The target is a sulfotransferase family protein from Litoreibacter.

Target sequence: MRRAVQVTSKDHILKVMSLTRFHFVAGLPKSGARYFASLLAQNSRFCVSSDSPAHSVFCHLTEAWAQQDGPLSFVDASTRTALLRASMDAVHHGRAMDSVVFDNNPEWLPHMASLAELFPLSRFILLVRDPARIAAEMAQETGGAQTPAALMSDHGVIGKPVGCIQAALTSKAAERLLLIDYDRLLSDPERVMNAMYSFLGDVVFTHDFRALPPAAPRAQRMPMGLARRVAAIGDGTRRRIQKNDLPIWRRSSGSAATMLLPEAG

Starting nanobody, numbered sequentially along its chain: EVQLQESGGGLVQAGGSLRLSCAASGRTISAYGMGWFRQAPGKEREFVAEIGPFISRTYYADSVKGRFTISRDNAKNTVYLQMNSLKPEDTAVYYCAAKRSLFSLFAYWGQGTQVTVSS

In silico complex, binder last:
Amino acid sequence: MRRAVQVTSKDHILKVMSLTRFHFVAGLPKSGARYFASLLAQNSRFCVSSDSPAHSVFCHLTEAWAQQDGPLSFVDASTRTALLRASMDAVHHGRAMDSVVFDNNPEWLPHMASLAELFPLSRFILLVRDPARIAAEMAQETGGAQTPAALMSDHGVIGKPVGCIQAALTSKAAERLLLIDYDRLLSDPERVMNAMYSFLGDVVFTHDFRALPPAAPRAQRMPMGLARRVAAIGDGTRRRIQKNDLPIWRRSSGSAATMLLPEAG
Amino acid sequence: EVQLQESGGGLVQAGGSLRLSCAASGRTISAYGMGWFRQAPGKEREFVAEIGPFISRTYYADSVKGRFTISRDNAKNTVYLQMNSLKPEDTAVYYCAAKRSLFSLFAYWGQGTQVTVSS
């Protein structure tokens, strides 16, 4: 009886791995990544994971290689790349064989440049929102436990992911970032989703938008002075995101470069 | 549920050094964001330092950058704050905190340890 060498040939393995598409979903807090993931999940061609171990596996492997004099510190770069690619396939095994995989995890934000090199065909879909609206929603949920300055600082819950997105927009990954304004997704979801399919180069799917989240409650706005300070901090950040997106939008959508980004102010 | 206990506080002269420890129990902290906060009498609690899950990234308040170093030892389930070049304005109760991810809010807190810097 012949062994299955033909089944496990190098060409067959590479062909199978090249057919699996991995895309990443992340974004700012309170900016609709979970709702967006639920829209994607309506398409039976998509496998959407929000609780996969992919990020944890990625981090454990890279941490093990970074340990000085550790047992894995000598693993060369090509082997590290092969292991990271194989682990992503293994995490999504069985559910990803004939489908496009979306891994939804904000913890991917610091790694987008590395992931872009690791997965040249992958795209990054980033949900964003006006930082003032994010801060208002967080103040409601925490009773004002953190100041707007703290939230928007380089170490803050809003400022940290903004910094990661800014870094990615100036990296080699920039061409493969799609920034979706959550408020625009809520107001014009069909147009946003069609643009997303165009960005991915995938067949348009008719989504059901009847289960849209309700509009943000009007009673949960920040106090006037607090909202003014958050808006001042966030305006510079929002403008930098929009400015750095223009080359991406022009390449992805031609003259419609600002179609998915929030209007200034 | 993760539980946090600080230790290593005390009295130190200005310019001196001190190392705080935060022992965690109940859960392993490798997947948690860990941080240090401080609260001086009559002031609001303020951020000091944070180390992300899997020890990949650190963040510091401007007032402590270059003087304080956060680190973790996942095998000992412990987070450290090395405080150098201490100043009287560093006097506070220092709290260890944990959160489920790099970008979430801190949800788990220790009881605090007093640090006093004399001139």

All structures and effects on binding described here come from computation, and none has been measured.

What does F54->L + S101->L + F103->Y do to the binder's predicted affinity for the target? It lowers it sharply. In the starting design, the binder's F54 in CDR2 rests against the target's S56, C59 and H60. In CDR3, S101 hydrogen-bonds to the target's E107, and F103 nestles among P106, E107, L109, P110, K160, P161 and C164. The variant has no reliable placement on the target, and with three substitutions at once, the loss cannot be assigned to any one.

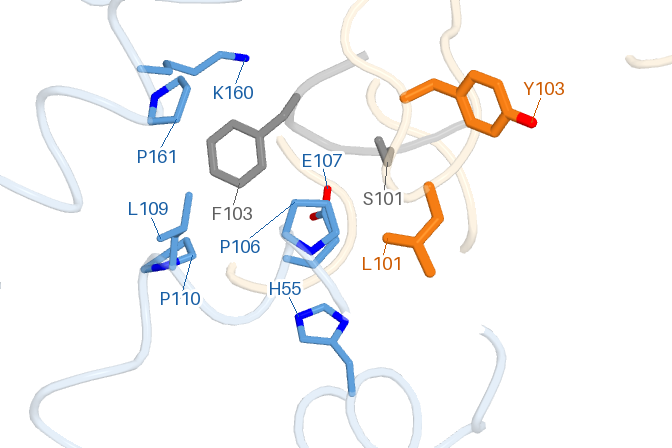
F103->Y and S101->L are overlaid on the earlier pose near the target's P106, E107, P110 and K160, with old side chains gray, new ones orange and target residues blue. Dashes in these pictures mark polar contacts in a single prediction; a bond that most other predictions lack is treated as absent in the text.

Good or bad for binding: I55->V + Y59->R + L102->F? Very bad, the prediction says. Beforehand, the binder's I55 touches the target's E63, Y59 lies against H155 and K160, and L102 makes backbone hydrogen bonds to E107 and K160. Afterward, no convincing pose emerges. Arginine could be repelled by the target's K160, or phenylalanine could be too bulky at 102, but this step does not separate those possibilities.

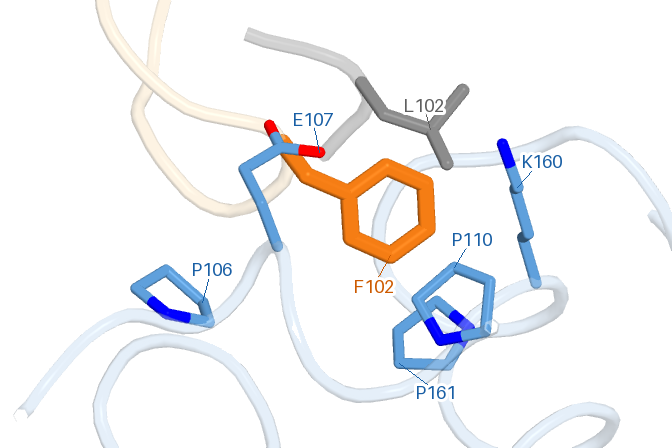
L102->F is shown beside the target's P106, E107, P110, K160 and P161.

Could F54->L + S101->G + F103->Y give the binder a tighter hold on the target? No, the modelled hold is far looser, and the pose is again uncertain. Glycine removes the side chain that bonds to the target's E107 and makes CDR3 more flexible. Since the result is similar with leucine or glycine at 101, suspicion falls on the shared substitutions at 54 and 103.

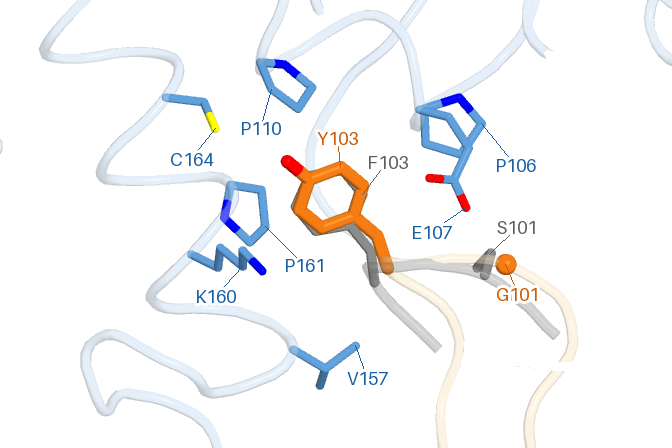
F103->Y and S101->G are shown with the target's P106, E107, P110, K160, P161 and C164.

How does A31->S affect predicted affinity? It holds about steady. This CDR1 position makes no lasting contact with the target as either alanine or serine, so the added hydroxyl has no evident partner there. The substitution is not kept.

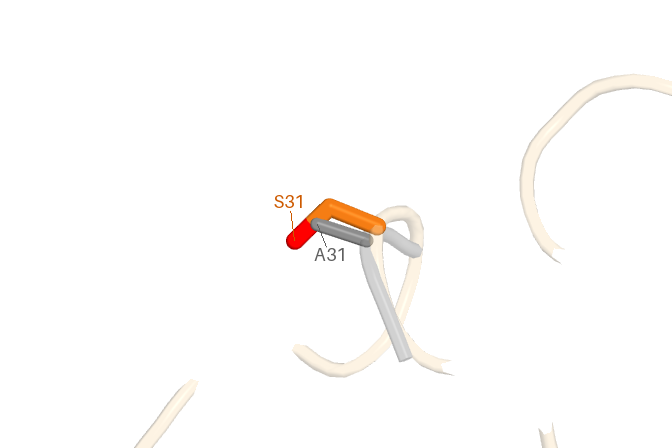
A31->S is shown with no target residue near enough to draw.

Is S104->L good or bad for binding? It is predicted to be very bad. The binder's S104, next to F103 in CDR3, only grazes the target's V157, yet with leucine the complex cannot be placed with confidence. A larger, branched side chain may crowd the interface or bend the loop that presents F103.

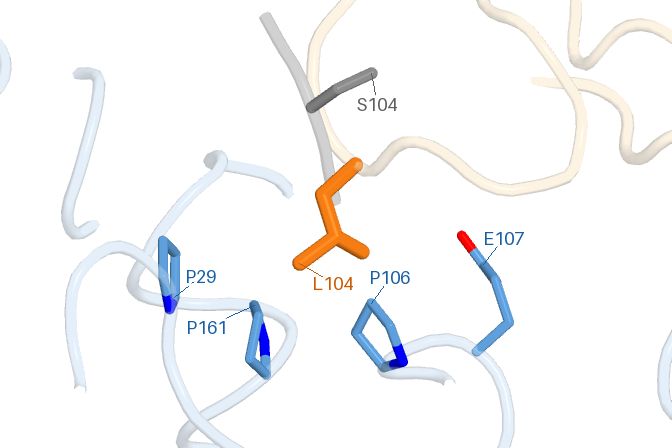
S104->L is shown near the target's P29, P106, E107 and P161.

Could I55->T tighten the binder's hold? No, the computed hold stays similar. Isoleucine leans on the target's E63, whereas the smaller, more polar threonine keeps no consistent contact. That suggests that greasy packing against this acidic residue is worth little. The starting sequence remains the best design so far.

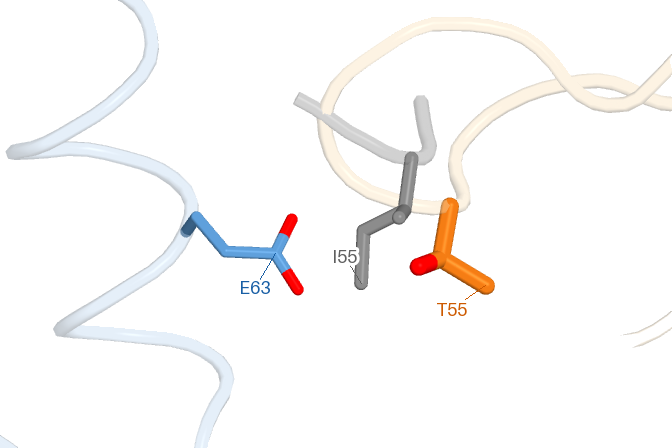
I55->T is shown next to the target's E63.

What does Y59->F do to the expected affinity? It lowers it. The binder's tyrosine in CDR2 sits against the target's H155 and K160, and although phenylalanine keeps the ring, the pose becomes unreliable. The hydroxyl may suit these polar neighbors, though no specific hydrogen bond is seen that would explain the loss.

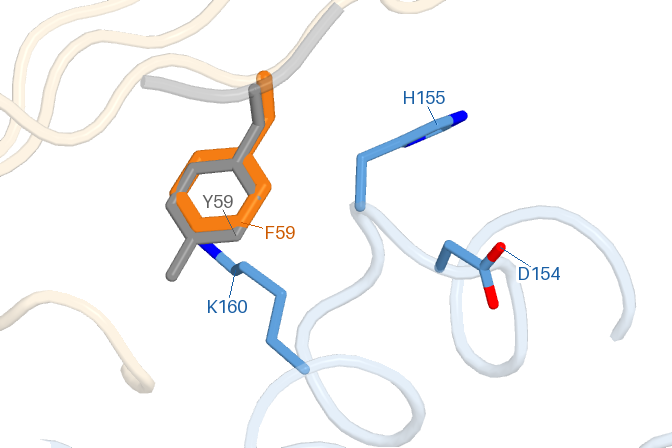
Y59->F is shown with the target's D154, H155 and K160.

Good or bad for binding: F103->S? Very bad, as modelled. The phenylalanine fills a largely nonpolar pocket lined by the target's P106, L109, P110, P161 and C164, while its backbone bonds to E107. With serine, no dependable pose remains, probably because so small and polar a side chain leaves the pocket empty.

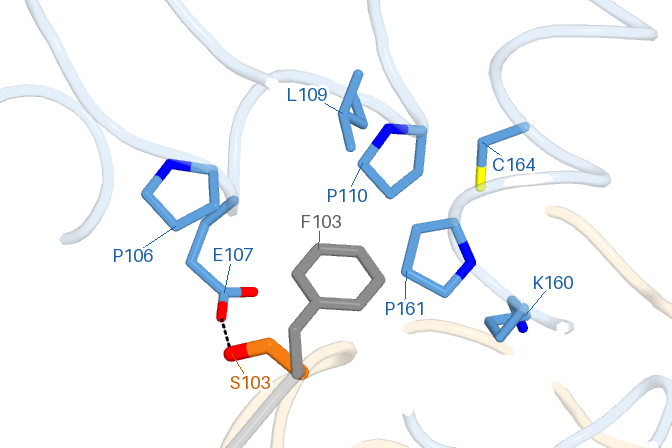
F103->S is shown among the target's P106, E107, L109, P110, K160, P161 and C164.

Could I55->G + R57->I + K99->L strengthen the hold on the target? No, it is predicted to be much weaker. The binder's I55 touches the target's E63, R57 hydrogen-bonds to the backbone of P110, and K99 sits close to the like-charged K160. Removing that repulsion might seem helpful, but the variant has no trustworthy pose. Glycine may loosen CDR2, or K99 may support the shape of CDR3, and neither idea is tested alone.

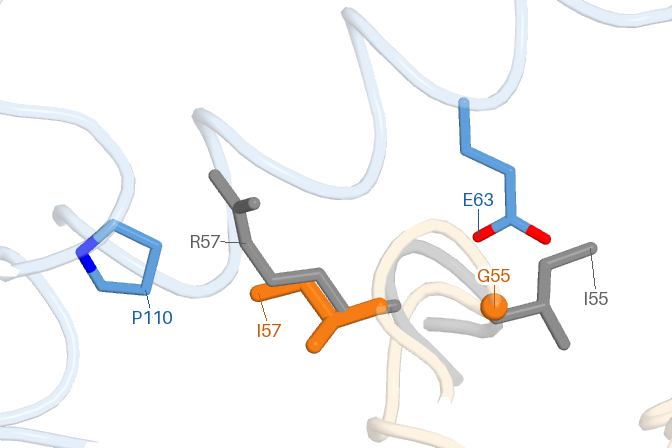
I55->G and R57->I are overlaid on the earlier pose near the target's E63 and P110.

What does I55->T + R57->I + S101->L do to predicted affinity? It raises it. The binder's T55 now brushes the target's H111, I57 gives up the hydrogen bond to P110 and keeps only a light touch, and L101 packs against E107 without serine's hydrogen bond. Elsewhere, the framework's K65 gains a salt bridge to the target's D154.

A small shift in how the binder sits may explain the gain, but no single substitution can be credited. Evidently both lost hydrogen bonds are dispensable in this combination. All three substitutions are carried forward in the new best design so far.

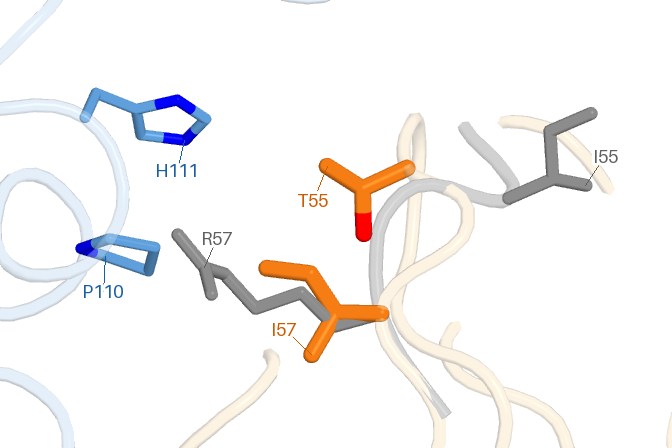
I55->T and R57->I are shown near the target's P110 and H111, with the old binder overlaid on the new pose.

Is F103->W good or bad for binding? The prediction is very bad. Tryptophan is still aromatic, but the close fit between the target's P106, P110, P161 and C164 gives way to an uncertain pose. Its double ring is probably too large for the pocket.

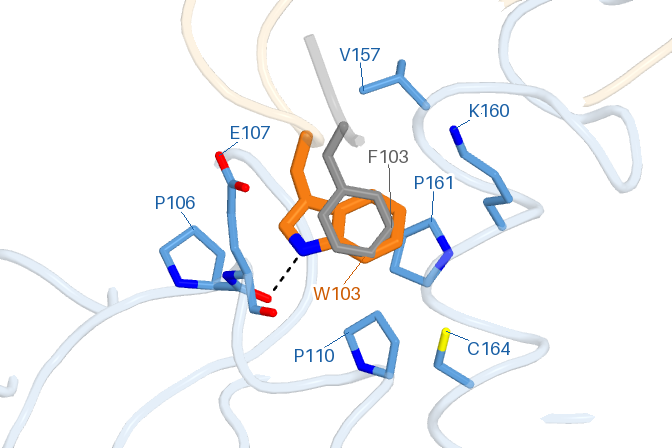
F103->W is shown with the target's P106, E107, P110, V157, K160, P161 and C164.

Could F103->Y on its own give a tighter hold? No, the computed hold is far looser, with no settled pose. Tyrosine adds only a hydroxyl, which may lack both room and a bonding partner in the target's pocket. Taken with serine and tryptophan, this suggests a site selective for both size and nonpolar character. It could also account for the losses in the two earlier combinations containing F103->Y.

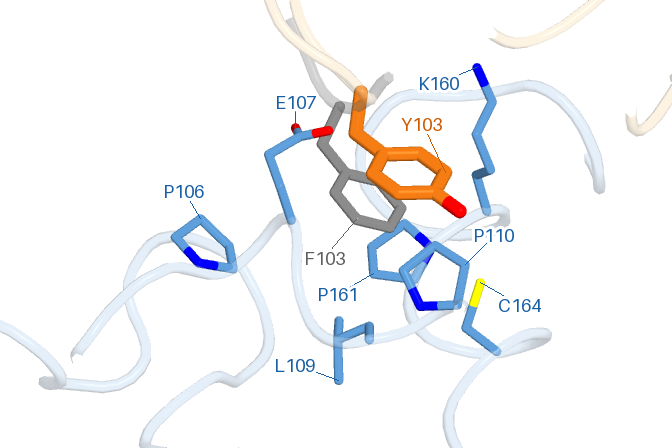
F103->Y is overlaid on the earlier pose among the target's P106, E107, L109, P110, K160, P161 and C164.

What does L105->R do to the modelled affinity? It raises it greatly. In the best design so far, this CDR3 leucine only skims the target's Q146 and V157, and arginine makes no persistent contact at all, so the contacts do not explain the gain. One possibility is that a charged side chain suits a mostly exposed position better. The substitution is kept.

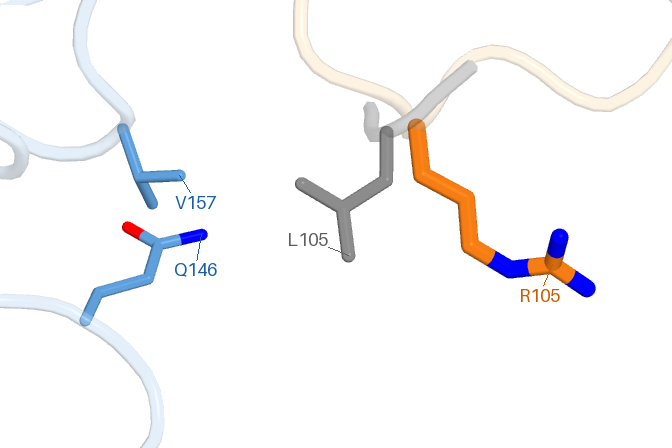
L105->R is shown near the target's Q146 and V157.

Good or bad for binding: T55->E + K99->D + R105->P? Very bad, according to the prediction. Before the change, the binder's T55 lightly touches the target's H111, K99 lies near K160, and R105 has no steady partner. Aspartate could in principle attract K160, but no credible pose results. Proline may distort CDR3, or glutamate may be repelled by the target's E63, so the cause stays open and none of these is kept.

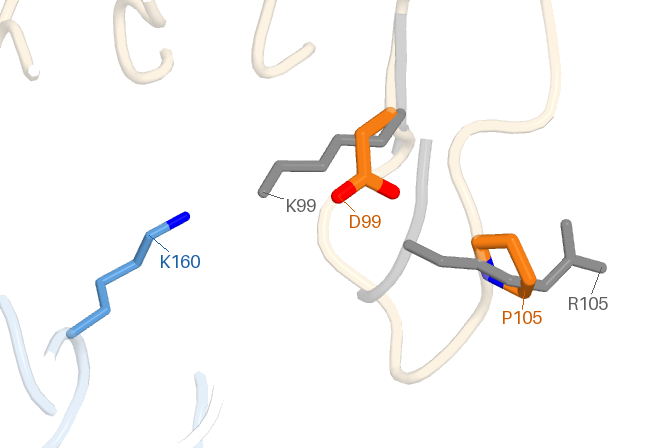
R105->P and K99->D are overlaid on the earlier pose near the target's K160.

The best design overall carries I55->T + R57->I + S101->L + L105->R. It is predicted to bind far better than the start, with moderate confidence in its interface.

Final sequence: EVQLQESGGGLVQAGGSLRLSCAASGRTISAYGMGWFRQAPGKEREFVAEIGPFTSITYYADSVKGRFTISRDNAKNTVYLQMNSLKPEDTAVYYCAAKRLLFSRFAYWGQGTQVTVSS

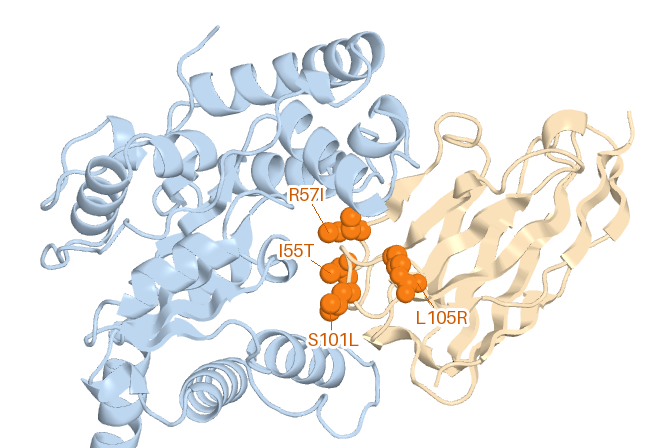
The final complex is shown with the target pale blue, the binder pale orange and the side chains that differ from the start as orange spheres.

For this target, the predictions favor phenylalanine at binder position 103, filling the pocket around the target's P106, L109, P110, P161 and C164, with the backbone of binder residues 102 and 103 bonding to E107. They also favor tyrosine at 59 against H155 and K160, a small serine at 104, arginine over leucine at 105, and T55, I57 and L101 as a set.

Other modelled contacts are not tested individually. The binder's E50 and K65 form salt bridges to the target's K160 and D154, F47 packs against H155, F54 covers C59, H60 and E63, and S30 and N74 also meet E63.

The predictions argue against smaller, larger or more polar replacements for F103, leucine at 104, and removing the hydroxyl of Y59. Replacing K99 also calls for caution despite its closeness to the target's K160, since both combinations that do so lose much of their predicted binding.